# Substitutions in a nanobody designed against an Ignavibacteriota nucleotidyltransferase

The surface that the nanobody covers on this nucleotidyltransferase from Ignavibacteriota is built from helices, strands and connecting loops. It combines an acidic patch with exposed leucines and phenylalanines and a helix that bears an arginine. All structures and binding outcomes described here are computed, and none comes from an experiment.

Target sequence: MAEIPDNVKNIIEKLISKLEINQIRIDKAILFGSYAEGKYDEWSDIDLALVSKDFSGSRFYDNLKVLDAALDIDSGISPMTYLPDDFTPDNLFVRDILRKGIQIR

Starting nanobody (VHH) sequence: QVQLQESGGGLVQAGGSLRLSCAASGITIIDSYLAWYRQTPGKQRERIAIILPGGATGYVDSVKGRFTISRDDAKNTMYLQMNSLIPEDTAVYYCNLKGFFEEEYRPFWGRGTQVTVSS

In silico complex, binder last:
């Protein structure tokens, strides 16, 4: 089982808390990419899929809102936003996240 | 084979402007995460600008208001417009693409382009 550095987990939990204070309830948070695969270094981004029924469904608006919150916490966060109905294995990218990712929430 | 090629770096006087380009081949940029990083000697590489699928952009405070990241999907090229340059902007600038390639999400890096800002 891949171990997540404590600071990465703390950064993700701070982001989730900040979003929930702003009325975006996070249904799922899944770490993927190099951290999930144990292939990270000091320069690796934190690739994070966020699923919420409170997202608008506008890719631009949802990503901007989450990115603004994330950058206040850590400049290395790369968020991806999804409505629950869009976070299904029919999407090959989502399938890869579900297969390789580490669910934080 | 994915390749990223930066161009547009060089020597510029403080207060001047440069426009960096990053041309991608072997992958389309339209659904990719695109970013610019920079690194000064002896320091860690830092992400200074990002543009997400769908067009949302973000910047670190040190460049906000001076730098603009953009993309041209038809030319498969990302840009960084750098205005009001200061000597502290001197660095090697790298383009970074994270995308889904051969059924795997992974990062790709350019070789970097030097930007030198003289006082």

Residues are numbered sequentially along each chain, without an antibody numbering scheme. In the starting model, the binder's CDR1 meets target Arg59 and the strand from Ser78 to Met80, while CDR2 lies along the target helix carrying Asn63 and Leu67. CDR3 and the framework face the target's acidic Asp45 and Asp47, and CDR3 also reaches target Phe32 and Phe93.

Each round makes substitutions in the binder and compares the result with the reference, the best design up to that point, beginning with the starting sequence.

## Round 1

Asp31Ser, Tyr33His and Ala56Gly together give a design that is expected to be a weaker binder, and the reference stands. In CDR1, Ser31 lacks the charge that paired Asp31 with target Arg59. His33 keeps the hydrogen bond to the backbone of target Pro79 but covers less of that strand. In CDR2, Gly56 has no methyl group to rest against target Phe60, Asn63 and Leu64. Any of these losses could contribute.

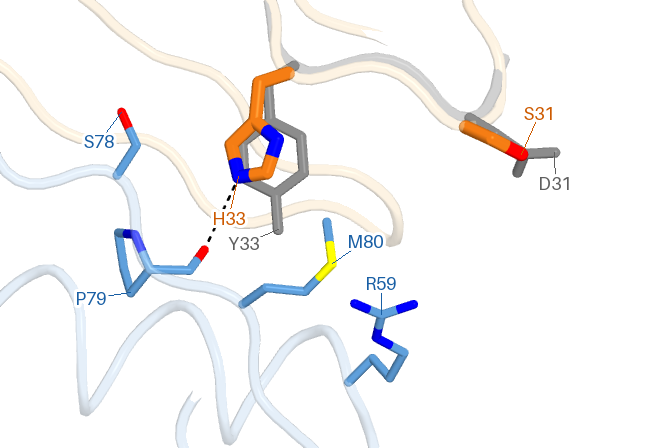
Tyr33His and Asp31Ser near target Arg59, Ser78, Pro79 and Met80, with old side chains gray, new ones orange and target residues blue. Throughout, dashed lines are the polar contacts of just the one model drawn; the discussion ignores those that don't recur across predictions.

## Round 2

Glu104Asp, in CDR3, comes out far behind in the prediction and is discarded. Glu104 sits near the like-charged target Glu37, whereas the shorter aspartate has no lasting partner. The binder settles differently, losing the Asp31 salt bridge to target Arg59 and the contact of Tyr33 with target Pro79 and Met80. The local contacts do not explain why so small a change moves it.

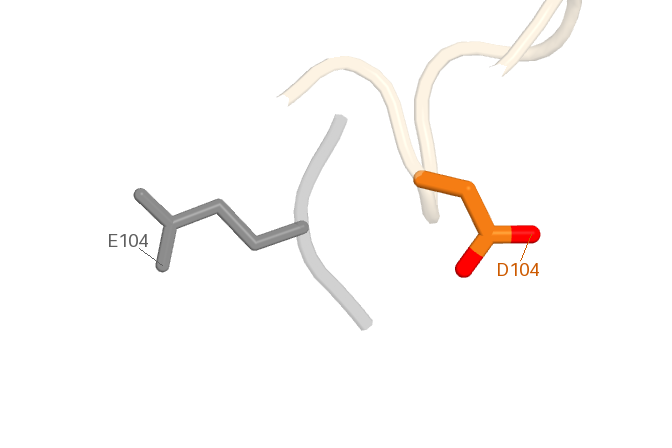
Glu104Asp, with the old binder laid onto the new pose and no target residue near enough to draw.

## Round 3

With Gly54Glu in CDR2, predicted affinity is lower, so glycine stays. Where glycine only grazes target Arg59 and Phe60, glutamate lies against both, forming a salt bridge with Arg59 and a hydrogen bond with target Asn63. However, binder Asp31 loses its own bridge to Arg59, and the backbone of binder Pro53 loses its bond to Asn63. The new side chain appears to compete for partners that were already satisfied.

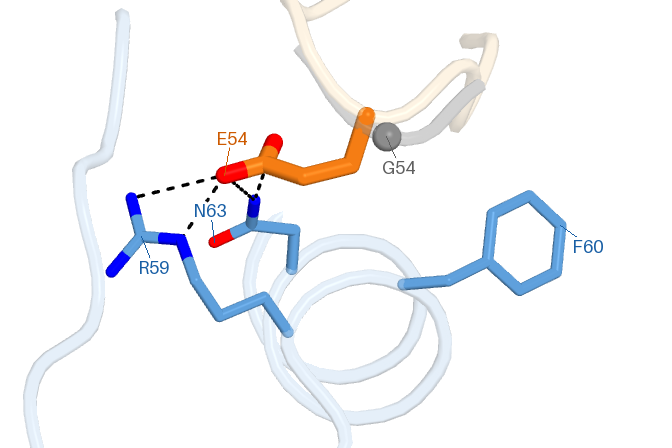
Gly54Glu beside target Arg59, Phe60 and Asn63.

## Round 4

The predicted effect of Tyr33Asn, Phe100Asp and Tyr105Phe is strongly negative, and the set is dropped. CDR3 Phe100 rests on target Leu92, Phe93 and Asp96; aspartate gives up nearly all of this and brings a negative charge toward an acidic residue. Phe105 still meets target Phe32 and Phe93 but lacks the hydroxyl that bonded to target Asp47. Asn33 only brushes the target strand. The CDR3 losses are plausible causes, although this round cannot separate the three substitutions.

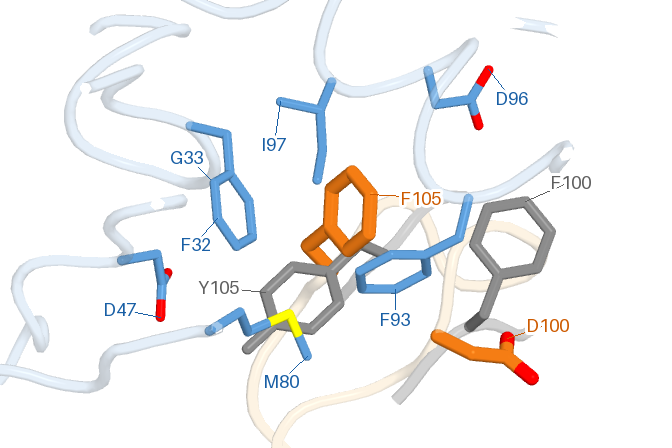
Tyr105Phe and Phe100Asp among target Phe32, Gly33, Asp47, Met80, Phe93, Asp96 and Ile97.

## Round 5

Gly58Met, Lys98Leu and Phe100Tyr are predicted to be very harmful in combination, leaving the reference unchanged. The variant cannot be placed reliably on the target, so its contacts are unknown. In the reference, CDR3 Lys98 forms salt bridges with target Asp45 and Asp47, which leucine cannot do. The other substitutions add bulk in CDR2 near target Leu67 and Leu71 and a hydroxyl to the ring facing target Phe93.

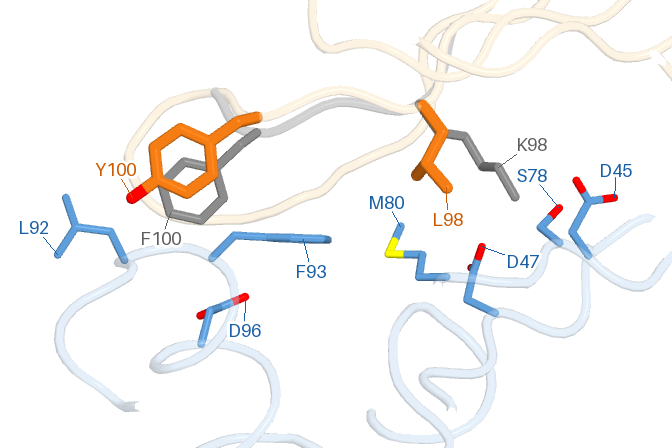
Lys98Leu and Phe100Tyr, laid onto the earlier design's pose, with target Asp45, Asp47, Ser78, Met80, Leu92, Phe93 and Asp96.

## Round 6

A variant carrying Ile50Phe, Pro53Tyr and Phe100Val comes out behind in the prediction and is not kept. The binder moves on the target. In CDR2, position 50 exchanges target Leu67 for Ser75, and position 53 trades its backbone bond to target Asn63 for contact with Leu64 and Leu67. Val100 leaves the target's Phe93 patch and bonds through its backbone to target Arg59, which now pairs with binder Glu102 instead of Asp31. The new contacts seem not to repay those lost.

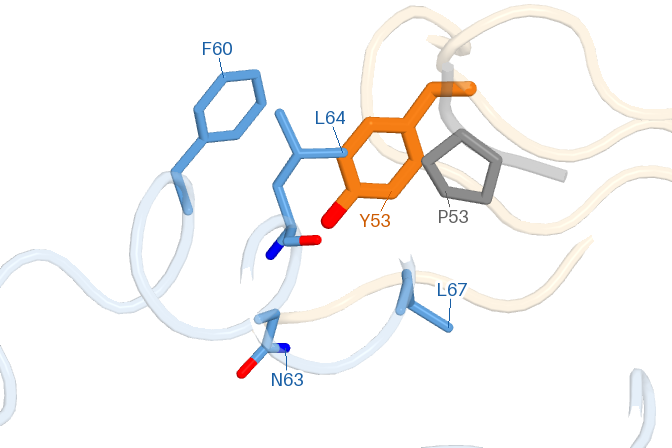
Pro53Tyr with target Phe60, Asn63, Leu64 and Leu67, the old binder laid onto the new pose.

## Round 7

Tyr33Asn alone yields a design that is expected to be a stronger binder, and it becomes the reference. Asparagine keeps the hydrogen bond to the backbone of target Pro79 while giving up the ring's contact with target Ser78, Pro79 and Met80. Binder Lys98 also loses its bond to Ser78. A smaller side chain may fit this strand more comfortably, though the contacts alone do not account for the gain. The result points to the CDR3 substitutions as the likelier problem in round 4.

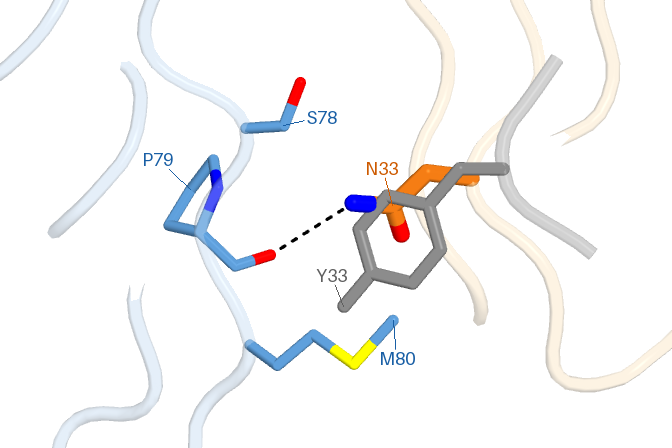
Tyr33Asn against target Ser78, Pro79 and Met80.

## Round 8

Gly58Ser, in CDR2, leaves predicted affinity about the same and is not adopted. Serine reaches target Leu67, which glycine hardly meets, and binder Glu104 gains a salt bridge with target Lys100. Meanwhile, binder Ile50 loses Leu67, and framework Arg47 loses hydrogen bonds to target Ser75 and Ser78. Gains and losses appear to cancel.

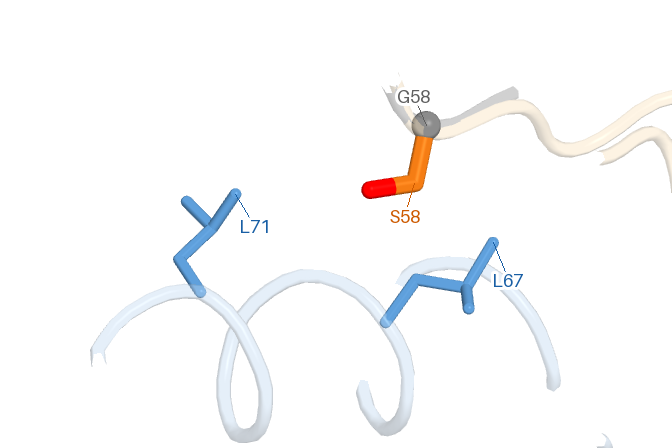
Gly58Ser next to target Leu67 and Leu71.

## Round 9

For Thr28Ser, Asn33Thr and Glu103Gly, the predicted effect is positive, and all three enter the reference. CDR1 position 28 has no persistent target contact with either residue. Thr33 gives up the bond to target Pro79 and only skims Met80, while binder Lys98 regains its bond to target Ser78. Gly103 removes a CDR3 charge at the edge of target Asp96 and Lys100. These modest changes offer no clear explanation, and no single substitution can be credited.

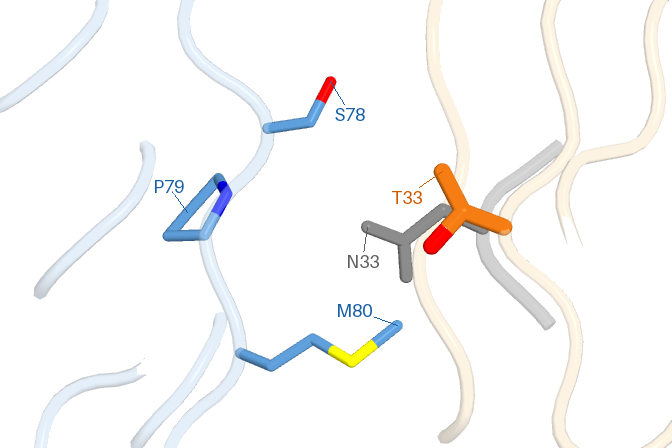
Asn33Thr beside target Ser78, Pro79 and Met80.

## Round 10

Predicted affinity is much lower with Ile30Arg, Pro53Arg and Gly54Trp, which are set aside. All three positions lie near target Arg59, where added positive charge is likely to be unwelcome. Arg30 finds no regular partner, and Arg53 loses proline's contacts with target Arg59 and Asn63. Trp54 does lie against Arg59, but binder Asp31 loses its salt bridge there, and binder Tyr105 its bond to target Asp47.

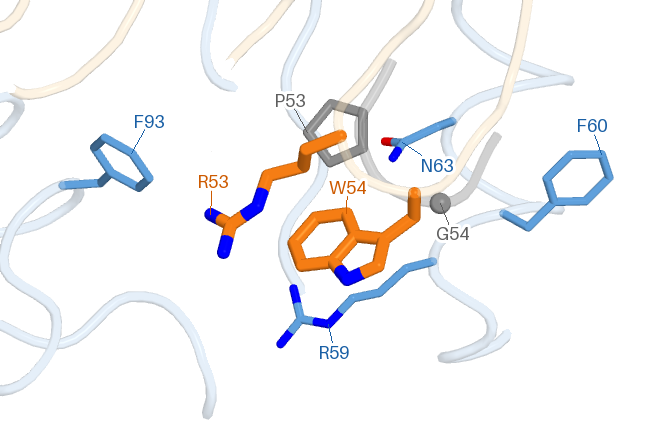
Gly54Trp and Pro53Arg with target Arg59, Phe60, Asn63 and Phe93.

## Round 11

Thr33Asn is predicted to be harmless but no improvement, so the reference keeps threonine. The hydrogen bond to the backbone of target Pro79 returns, and the backbone of binder Ile30 bonds to target Arg59. In exchange, binder Lys98 loses target Ser78 and binder Tyr105 loses target Met80. Either small polar residue seems to serve, suggesting that the gain in round 9 owes more to its other substitutions.

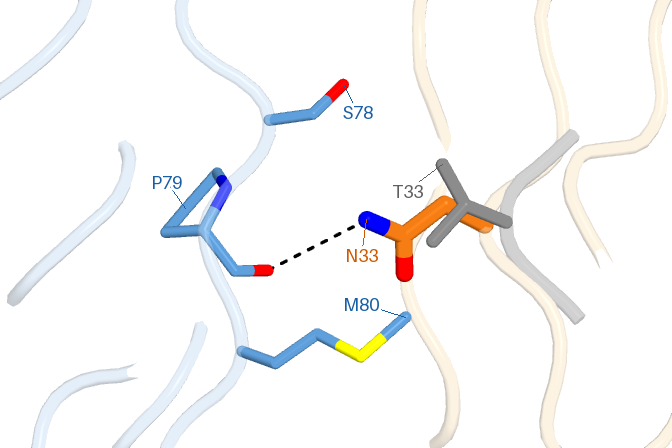
Thr33Asn facing target Ser78, Pro79 and Met80.

## Round 12

Phe101Tyr comes out level in the prediction and is not carried forward. Neither ring at this CDR3 position stays in contact with the target, so the added hydroxyl presumably has nothing to gain or disturb.

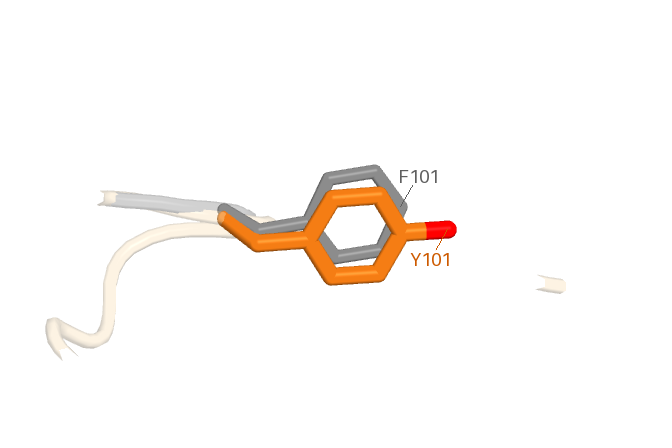
Phe101Tyr, with no target residue close enough to be drawn.

## Round 13

With Ile50Tyr, Gly54Ser and Phe100Trp, the design is expected to be a much weaker binder, and the reference holds. No dependable binding arrangement emerges. In the reference, Ile50 fits against target Leu67 and Ser78, Gly54 borders target Arg59 and Phe60, and Phe100 covers target Leu92 and Phe93. Each replacement is larger, so crowding is a possible cause.

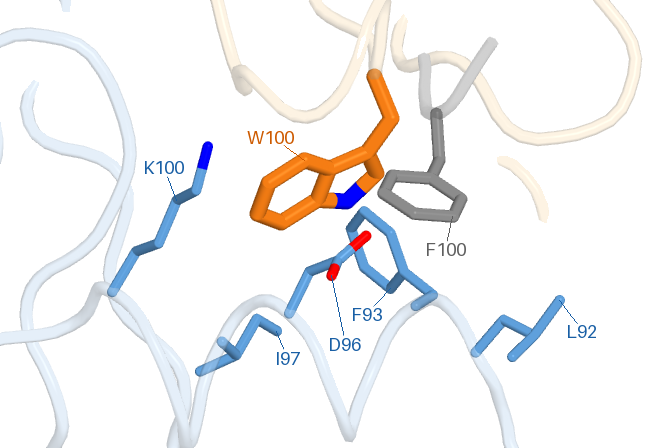
Phe100Trp with target Leu92, Phe93, Asp96, Ile97 and Lys100.

## Round 14

Gly58Arg, Lys98Leu and Gly103Lys fall far behind in the prediction and are rejected. The binder adopts a different orientation, in which Arg58 forms salt bridges with target Asp68 and Asp72, and Lys103 has no settled partner. Leu98 lies against target Met80, and the lysine's bridges to target Asp45 and Asp47 are gone. As in round 5, removing this charge may release an anchor, but other substitutions accompany it both times.

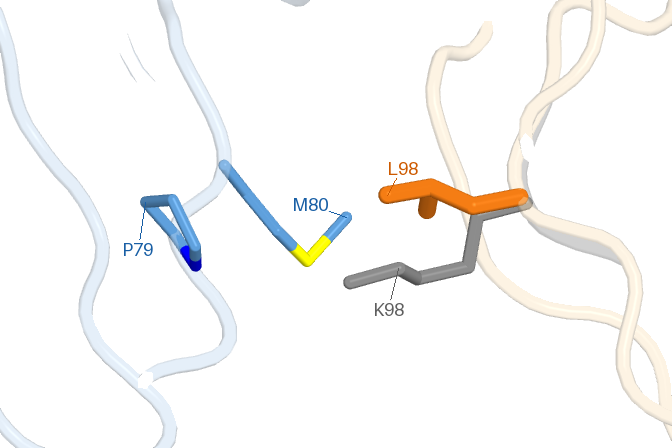
Lys98Leu near target Pro79 and Met80, with the old binder laid onto the new pose.

## Round 15

The predicted effect of Gly103Asn is neutral, and glycine remains. Asparagine, like glycine, only skirts target Asp96 and Lys100, and it comes lightly against target Leu92. Binder Tyr105 loses contact with target Met80 at no evident cost. Position 103 appears to be peripheral.

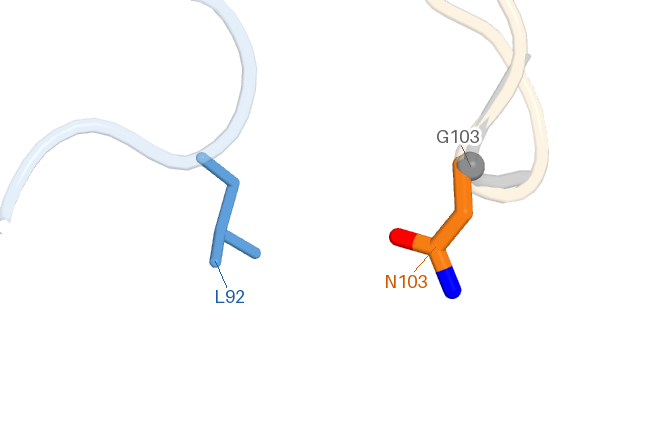
Gly103Asn near target Leu92.

## Round 16

Thr33Asn, Leu52Ala and Gly103Glu are predicted to be helpful together, and the variant becomes the reference. Asn33 bonds to the backbone of target Pro79 and touches Ser78, while Glu103 stays at the margin. In CDR2, Ala52 keeps leucine's contact with target Asn63 but relinquishes Leu67 and Pro79. Binder Lys98 loses its bond to target Ser78 yet retains its salt bridges. Since Thr33Asn alone was neutral, the smaller residue 52 may ease the fit, but that substitution is never tested separately.

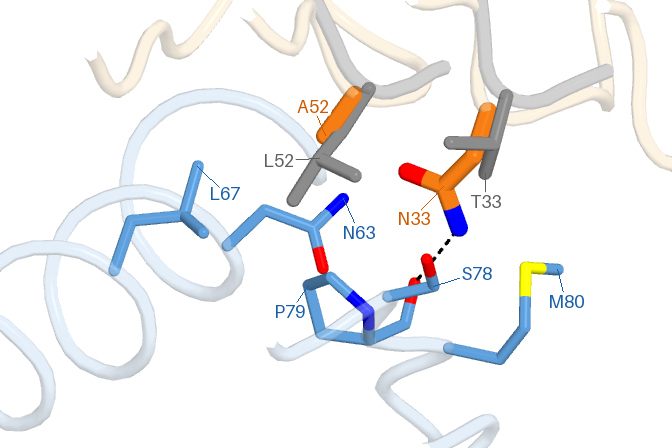
Leu52Ala and Thr33Asn with target Asn63, Leu67, Ser78, Pro79 and Met80.

## The best design and what the target favors

The round 16 design is the best overall. It comes out far ahead of the start in the prediction, with a confidently modelled interface, and its net substitutions are Thr28Ser, Tyr33Asn and Leu52Ala.

Final sequence: QVQLQESGGGLVQAGGSLRLSCAASGISIIDSNLAWYRQTPGKQRERIAIIAPGGATGYVDSVKGRFTISRDDAKNTMYLQMNSLIPEDTAVYYCNLKGFFEEEYRPFWGRGTQVTVSS

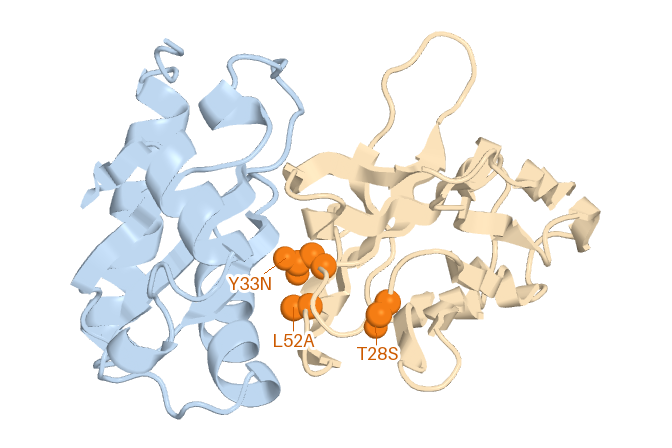
The final complex, with the target pale blue, the binder pale orange and side chains that differ from the start as orange spheres.

The predictions favor positive charge and hydrogen-bond donors at the target's acidic patch. Binder Lys98 pairs with target Asp45 and Asp47, framework Arg47 and Tyr37 engage Asp45, and the hydroxyl of binder Tyr105 bonds to Asp47. Target Arg59 is best met by binder Asp31, without a competing acid at position 54.

The nonpolar surfaces favor binder Phe100 against target Leu92 and Phe93, the Tyr105 ring against target Phe32 and Phe93, and binder Ile50 against target Leu67. Every variant that replaces Lys98, Phe100 or Ile50 is predicted to be weaker, although each carries other substitutions too.

Compact side chains are favored along the target's strand and neighboring helix: asparagine or threonine at binder position 33, proline at 53, glycine at 54 and, less certainly, alanine at 52 and 56. Binder positions 101 and 103 tolerate modest changes. The predictions argue against shortening binder Glu104, adding arginines near target Arg59, and introducing bulk or new contacts that displace existing ones.